Designing a minibinder against a Deinococcus universal stress protein

The starting design was a 63-residue minibinder that laid two strands and a helix against a largely helical region of its target, a universal stress protein from Deinococcus. Nothing here was measured: structures and outcomes alike were computed.

Target sequence: MLNNDADQAAPQSYHRILVATGGAAHSQKAVERAIGLAQQFGAVLDVVVVVPTQRGVMASMAAGIPGSGEMEEQIAQSLHDVREAHLKAVVARAEQAGLNVYPHLRSAARAADVILDIAAETGADLIVLGRRHTTALSANLAGSVGLSVSRAALVDVLITH

Starting design: MTRLYRLTAIYPNPDDPDETIRIPLGEARLTADQVERLRAAAALYLNDDPGESRLEAIEVPDR

The binder's strands lay along the target helix bearing Met71, Ile75, Ser78, Leu79 and Val82. The binder's helix reached this same face, as well as the target's Val57, Met58, Met61 and Ile65. Each mutant was made from the best design so far, called the baseline, and compared with it. Edited positions always belong to the binder.

The first mutant put glutamate in place of Leu46, a helix residue that packed against the target's Ile75 and Leu79. Predicted affinity fell sharply, and no reliable pose emerged. A charge beside these hydrophobic side chains would probably give up water without finding a partner.

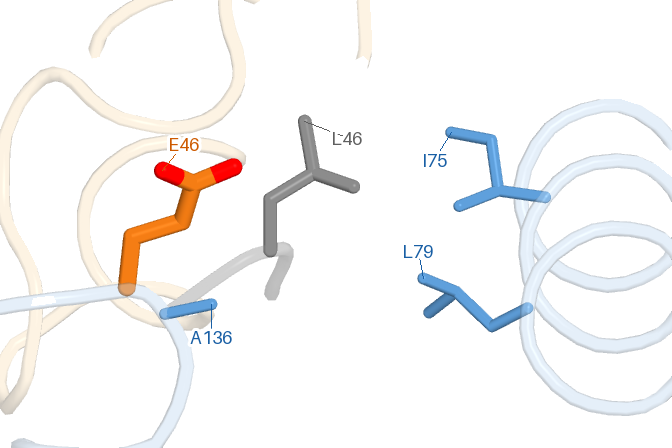
Glutamate in place of Leu46 near the target's Ile75 and Leu79, with the old side chain gray, the new one orange and target residues blue. Dashes in these pictures mark polar contacts in a single prediction; a bond that most other predictions lack is treated as absent in the text.

Next came isoleucine in place of Ala9, which rested on the target's Ile75 from the first strand. This mutant was predicted to bind better and became the baseline. Ile9 kept the same partner, while the binder's Tyr11 traded its contacts with the target's Ser78 for a hydrogen bond to Arg83. Isoleucine suits strands and probably covered Ile75 more fully.

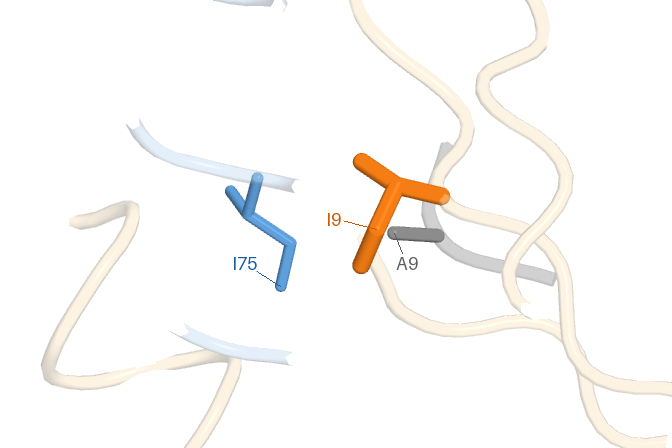
Isoleucine in place of Ala9, with the target's Ile75.

Glutamine in place of Ala28 altered a second-strand residue that only grazed the target's Met71. Predicted affinity fell. Gln28 packed against Met71, but the binder's Leu7 lost its hold there, Pro14 left the target's Val82, and Tyr11 shifted back to Ser78. The new contact may have displaced a more useful one.

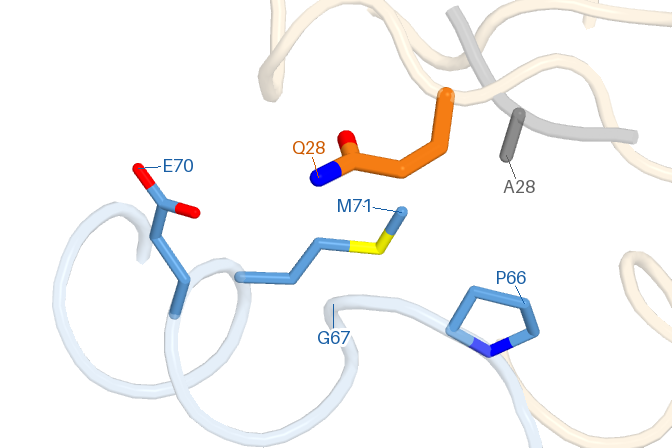
Glutamine in place of Ala28, with the target's Pro66, Gly67, Glu70 and Met71.

One mutant combined isoleucine in place of Pro17, glutamate in place of Leu25 and asparagine in place of Asp49. Leu25 had packed on the target's Gln74 and Ile75, while Pro17 and Asp49 brushed its Gln28 and Arg132, respectively. The combination was predicted to bind far worse and had no dependable pose. Charge beside Ile75 was a plausible cause, though the edits could not be separated.

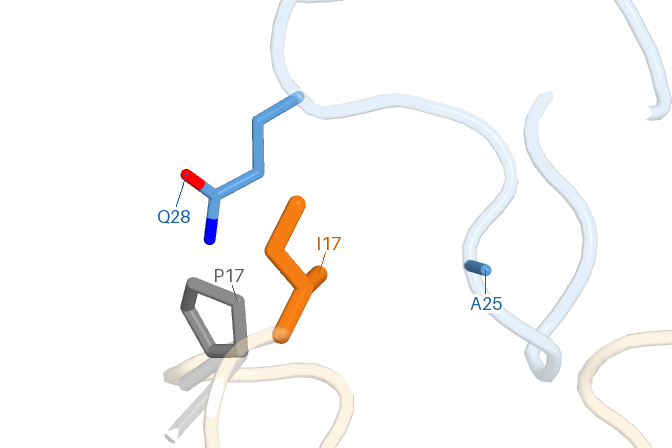
Isoleucine in place of Pro17, with the target's Ala25 and Gln28.

Tyrosine was tried in place of Leu44, a helix residue lying against the target's Val57 and Met61. The mutant was predicted to bind more weakly. Tyr44 kept Val57 and hydrogen-bonded to the target's Gln54, but left Met61. The new polar contact apparently did not repay the lost packing.

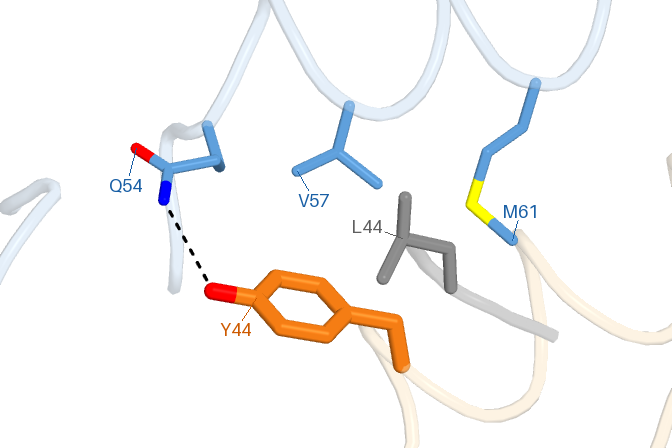
Tyrosine in place of Leu44, with the target's Gln54, Val57 and Met61.

Phenylalanine in place of Leu25 brought a ring to the position that met the target's Gln74 and Ile75. Predicted affinity dropped steeply, leaving no trustworthy pose. Since the side chain remained hydrophobic, its shape or bulk was the likely difficulty.

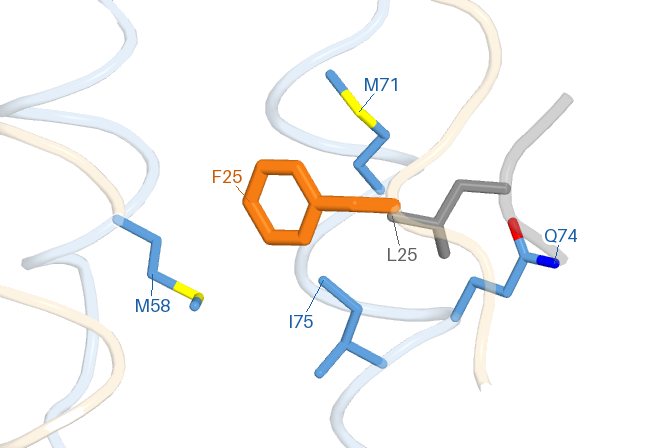
Phenylalanine in place of Leu25, with the target's Met58, Met71, Gln74 and Ile75.

The next mutant had threonine in place of Leu7, glutamine in place of Arg37 and phenylalanine in place of Leu44. On the target, Leu7 had touched Met71, Arg37 had packed on Ile65 and hydrogen-bonded to the Ala63 backbone, and Leu44 had covered Val57 and Met61. It was predicted to bind much more weakly, and its placement was uncertain. Disturbing several contacts at once may have been too much, but no one edit could be blamed.

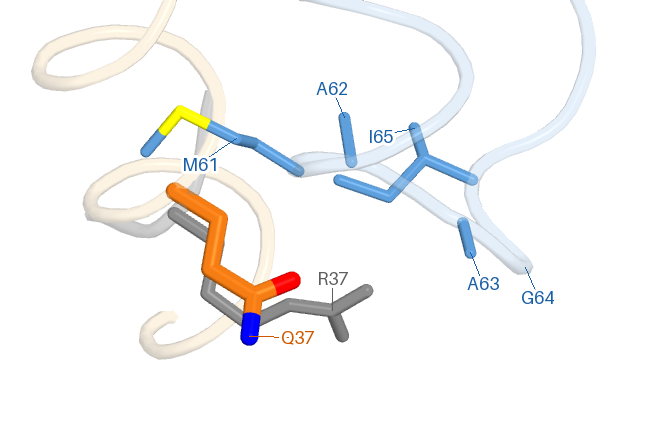
Glutamine in place of Arg37, with the target's Met61, Ala63 and Ile65.

Serine in place of Asp49 changed a loop residue at the fringe of the target's Arg132. Predicted affinity held about level, and the baseline stayed. Ser49 made no lasting contact, suggesting that the aspartate had contributed little.

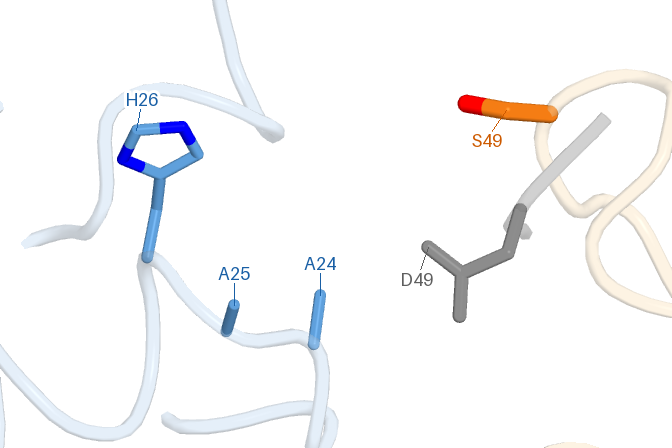
Serine in place of Asp49, with the target's Ala24, Ala25 and His26.

In another loop, histidine went in place of Asp16, which lightly touched the target's Gln28. The mutant was predicted to bind about as well and was not kept. His16 found no steady partner, as might be expected at the edge of an interface.

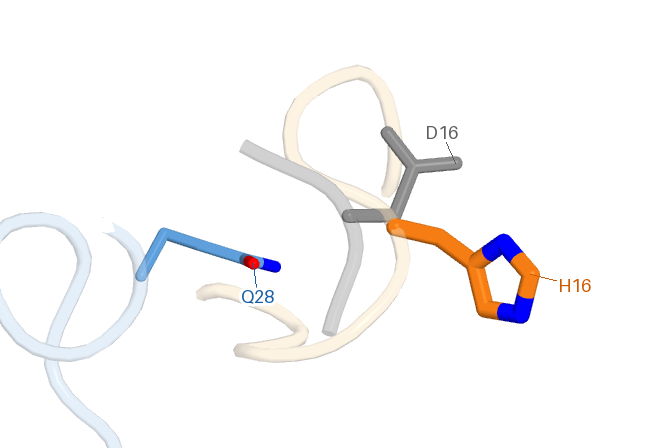
Histidine in place of Asp16, with the target's Gln28.

Valine in place of Leu38 shortened a helix residue that packed on the target's Ile65 and Met71. A large fall in predicted affinity followed, with no convincing pose. Valine probably could not span both partners, and its branching near the backbone also suits helices poorly.

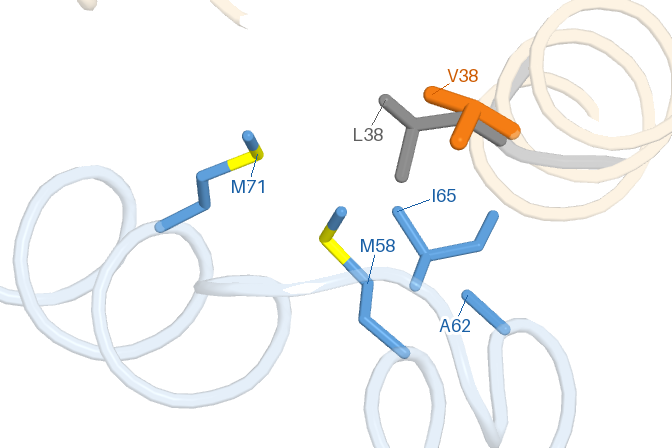
Valine in place of Leu38, with the target's Met58, Ala62, Ile65 and Met71.

Phenylalanine then went in place of Leu7, the first strand's contact with the target's Met71. Predicted affinity rose, and this mutant became the baseline. Phe7 still packed on Met71, while the binder's Tyr11 exchanged the target's Arg83 for Ser78 and the Ile75 backbone. Aromatic rings pair well with methionine, which may explain the gain.

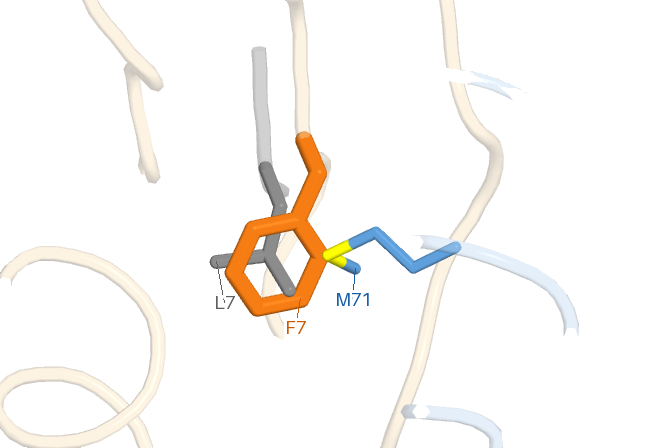
Phenylalanine in place of Leu7, with the target's Met71.

Valine in place of Ile21, arginine in place of Ala41 and asparagine in place of Glu52 came together. Ile21 had touched the target's Val82, Ala41 had sat against its Met58 and Met61, and Glu52 had no regular partner. The mutant was predicted to bind far worse and could not be placed with confidence. A long, charged arginine crowding the methionines was a reasonable suspect, although it was never tested alone.

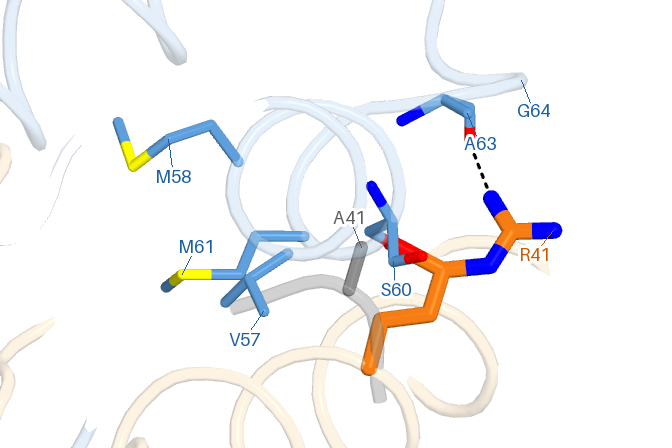
Arginine in place of Ala41, with the target's Val57, Met58 and Met61.

Another combination put alanine in place of Pro12, glutamine in place of Ala28 and methionine in place of Leu44. Of these, only Leu44 steadily touched the target, at Val57 and Met61. This mutant was predicted to bind more tightly, and all three edits entered the baseline. Met44 kept both partners, Gln28 skimmed the target's Pro66, Gly67 and Met71, and Ala12 made no steady contact. The contacts did not explain the gain. Gln28 alone had lowered predicted affinity on an earlier baseline, so either its effect depended on context or the other edits outweighed it.

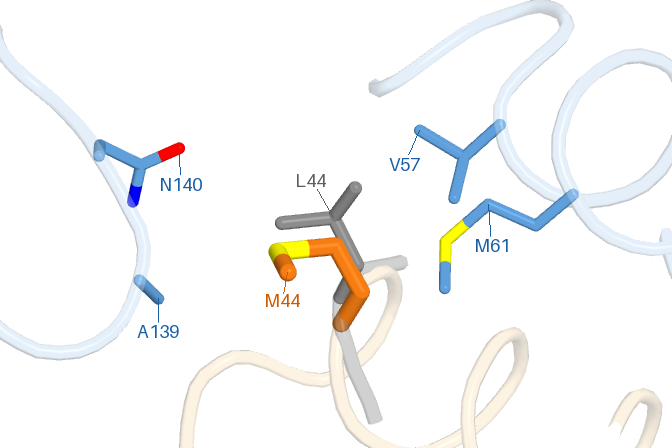
Methionine in place of Leu44, with the target's Val57 and Met61.

Alanine was put in place of Leu38, which by now packed on the target's Ile65, Ser68 and Met71. Predicted affinity declined. Ala38 only grazed the target's Met58 and Ile65. As with valine, leucine's reach seemed to be missed, though size alone could not explain why valine had cost more on its own baseline.

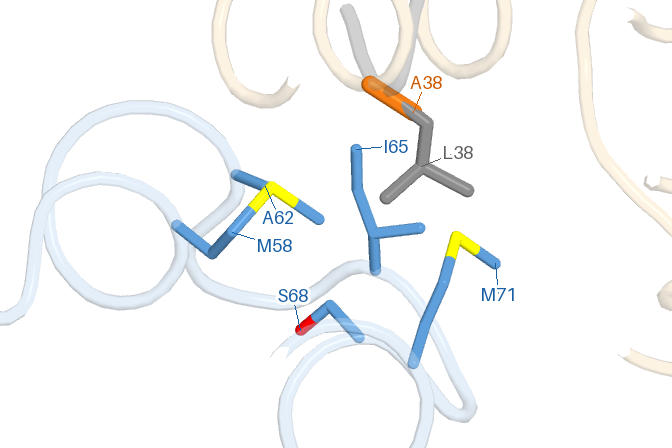
Alanine in place of Leu38, with the target's Met58, Ile65, Ser68 and Met71.

Histidine went in place of Tyr11, which packed on the target's Ser78, Leu79 and Val82 and hydrogen-bonded to Ser78 and the Leu79 backbone. Predicted affinity was essentially unchanged, so tyrosine stayed. His11 lost the backbone bond but kept the rest, suggesting that another polar ring could do much the same job.

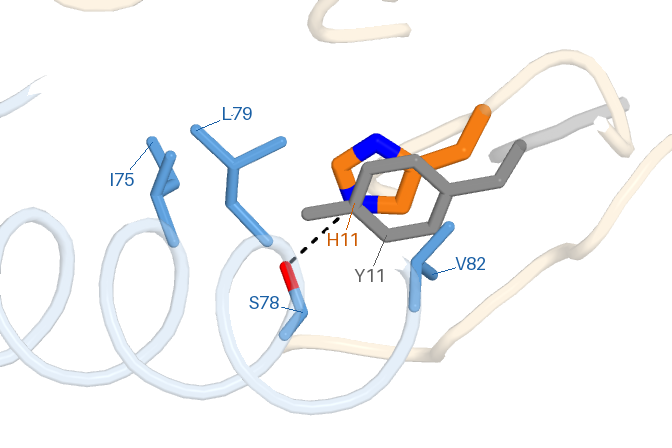
Histidine in place of Tyr11, with the target's Ser78, Leu79 and Val82.

The following mutant carried isoleucine in place of Phe7, glutamine in place of Arg37 and isoleucine in place of Tyr45. On the target, Phe7 had met Met71, Arg37 had held Ala63 and Ile65, and Tyr45 had spread across Gln54, Val57, Glu72, Ile75 and Ala76. It was predicted to bind about as tightly and was not adopted. Ile7 and Gln37 made only glancing contacts, while Ile45 packed on the target's Val57, Met58, Glu72 and Ile75. The binder's Leu25 gained Met71, its Leu38 gained Met58, and its Gln28 bonded to the target's Pro66 backbone, perhaps offsetting the losses.

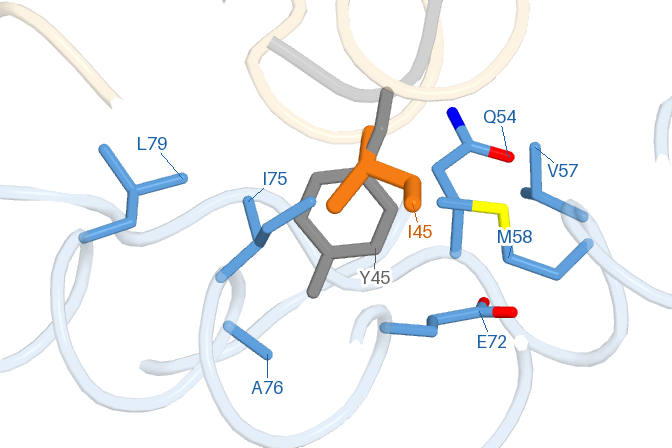
Isoleucine in place of Tyr45, with the target's Val57, Met58, Glu72 and Ile75.

Arginine in place of Asp49 reversed the charge of a residue that now brushed the target's His26. Predicted affinity hardly moved, and the baseline stood. Arg49 hydrogen-bonded to His26, but such a peripheral bond probably gained little over bonding to water.

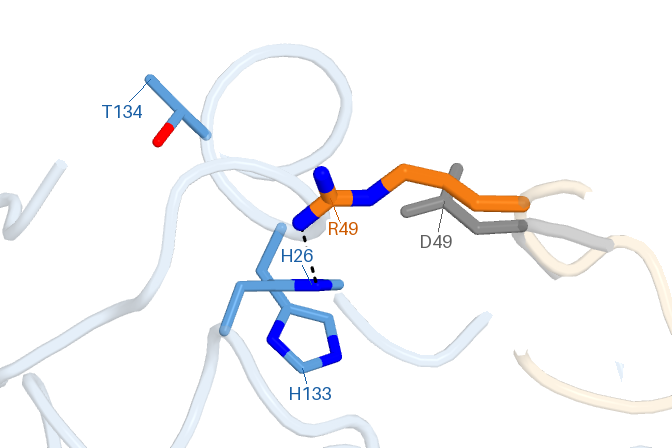
Arginine in place of Asp49, with the target's His26, His133 and Thr134.

Asparagine was tried in place of Ile23, a strand residue resting on the target's Ser78. The mutant was predicted to bind worse. Asn23 replaced that packing with a hydrogen bond to Ser78, suggesting that covering the serine mattered more than bonding to it.

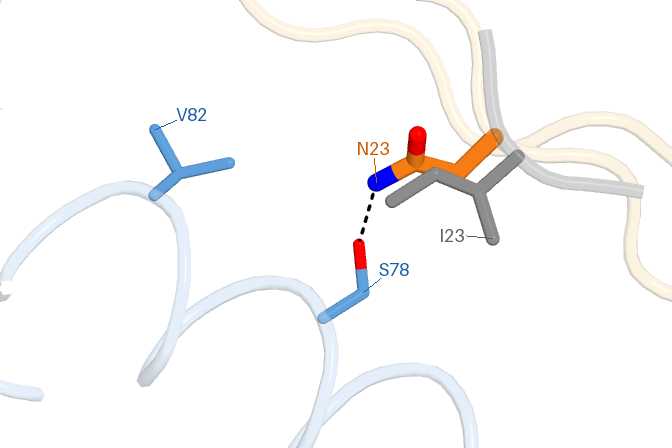
Asparagine in place of Ile23, with the target's Ser78 and Val82.

Histidine in place of Ile23 probed the same contact with the target's Ser78. Predicted affinity stayed about the same, and isoleucine was retained. His23 still packed on Ser78, so polarity seemed tolerable provided the packing survived.

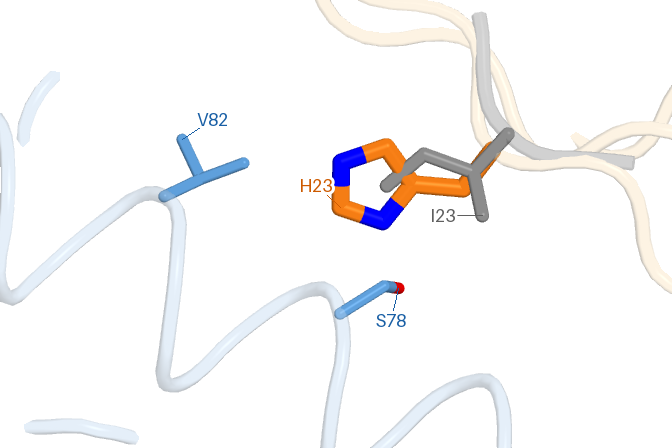
Histidine in place of Ile23, with the target's Ser78 and Val82.

The best design overall therefore carried Phe7, Ile9, Ala12, Gln28 and Met44. It was predicted to bind far better than the start, with a confidently modelled interface.

Final design: MTRLYRFTIIYANPDDPDETIRIPLGEQRLTADQVERLRAAAAMYLNDDPGESRLEAIEVPDR

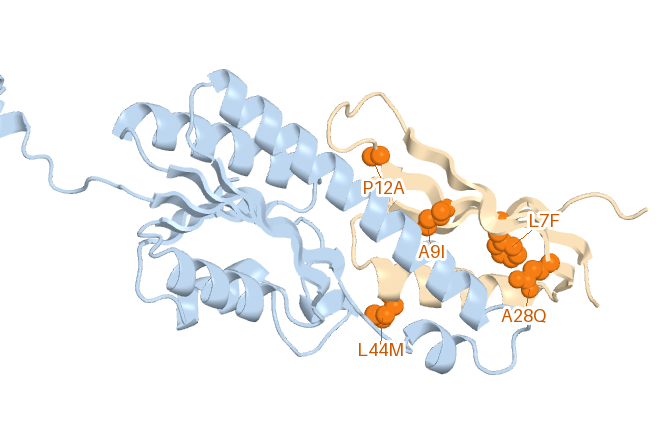
The final complex, with the target pale blue, the binder pale orange and side chains that differ from the start as orange spheres.

The predictions favored well-fitted hydrophobic cover for the target's Met71, Ile75 and nearby methionines. On the binder's strands, that meant phenylalanine at 7 against Met71, isoleucine at 9 and leucine at 25 against Ile75, a polar ring at 11 over Ser78, Leu79 and Val82, and isoleucine or histidine at 23 against Ser78. On its helix, they favored leucine at 38 between the target's Ile65 and Met71, leucine at 46, and methionine or leucine at 44 against Val57 and Met61. Alanine at 41 and tyrosine at 45 also sat in the interface, though neither was varied alone, while loop positions 16 and 49 tolerated the edits tried there. The predictions argued against charge in the hydrophobic patch, a shorter side chain at 38, phenylalanine at 25, and giving up packing for a hydrogen bond at 23 or 44.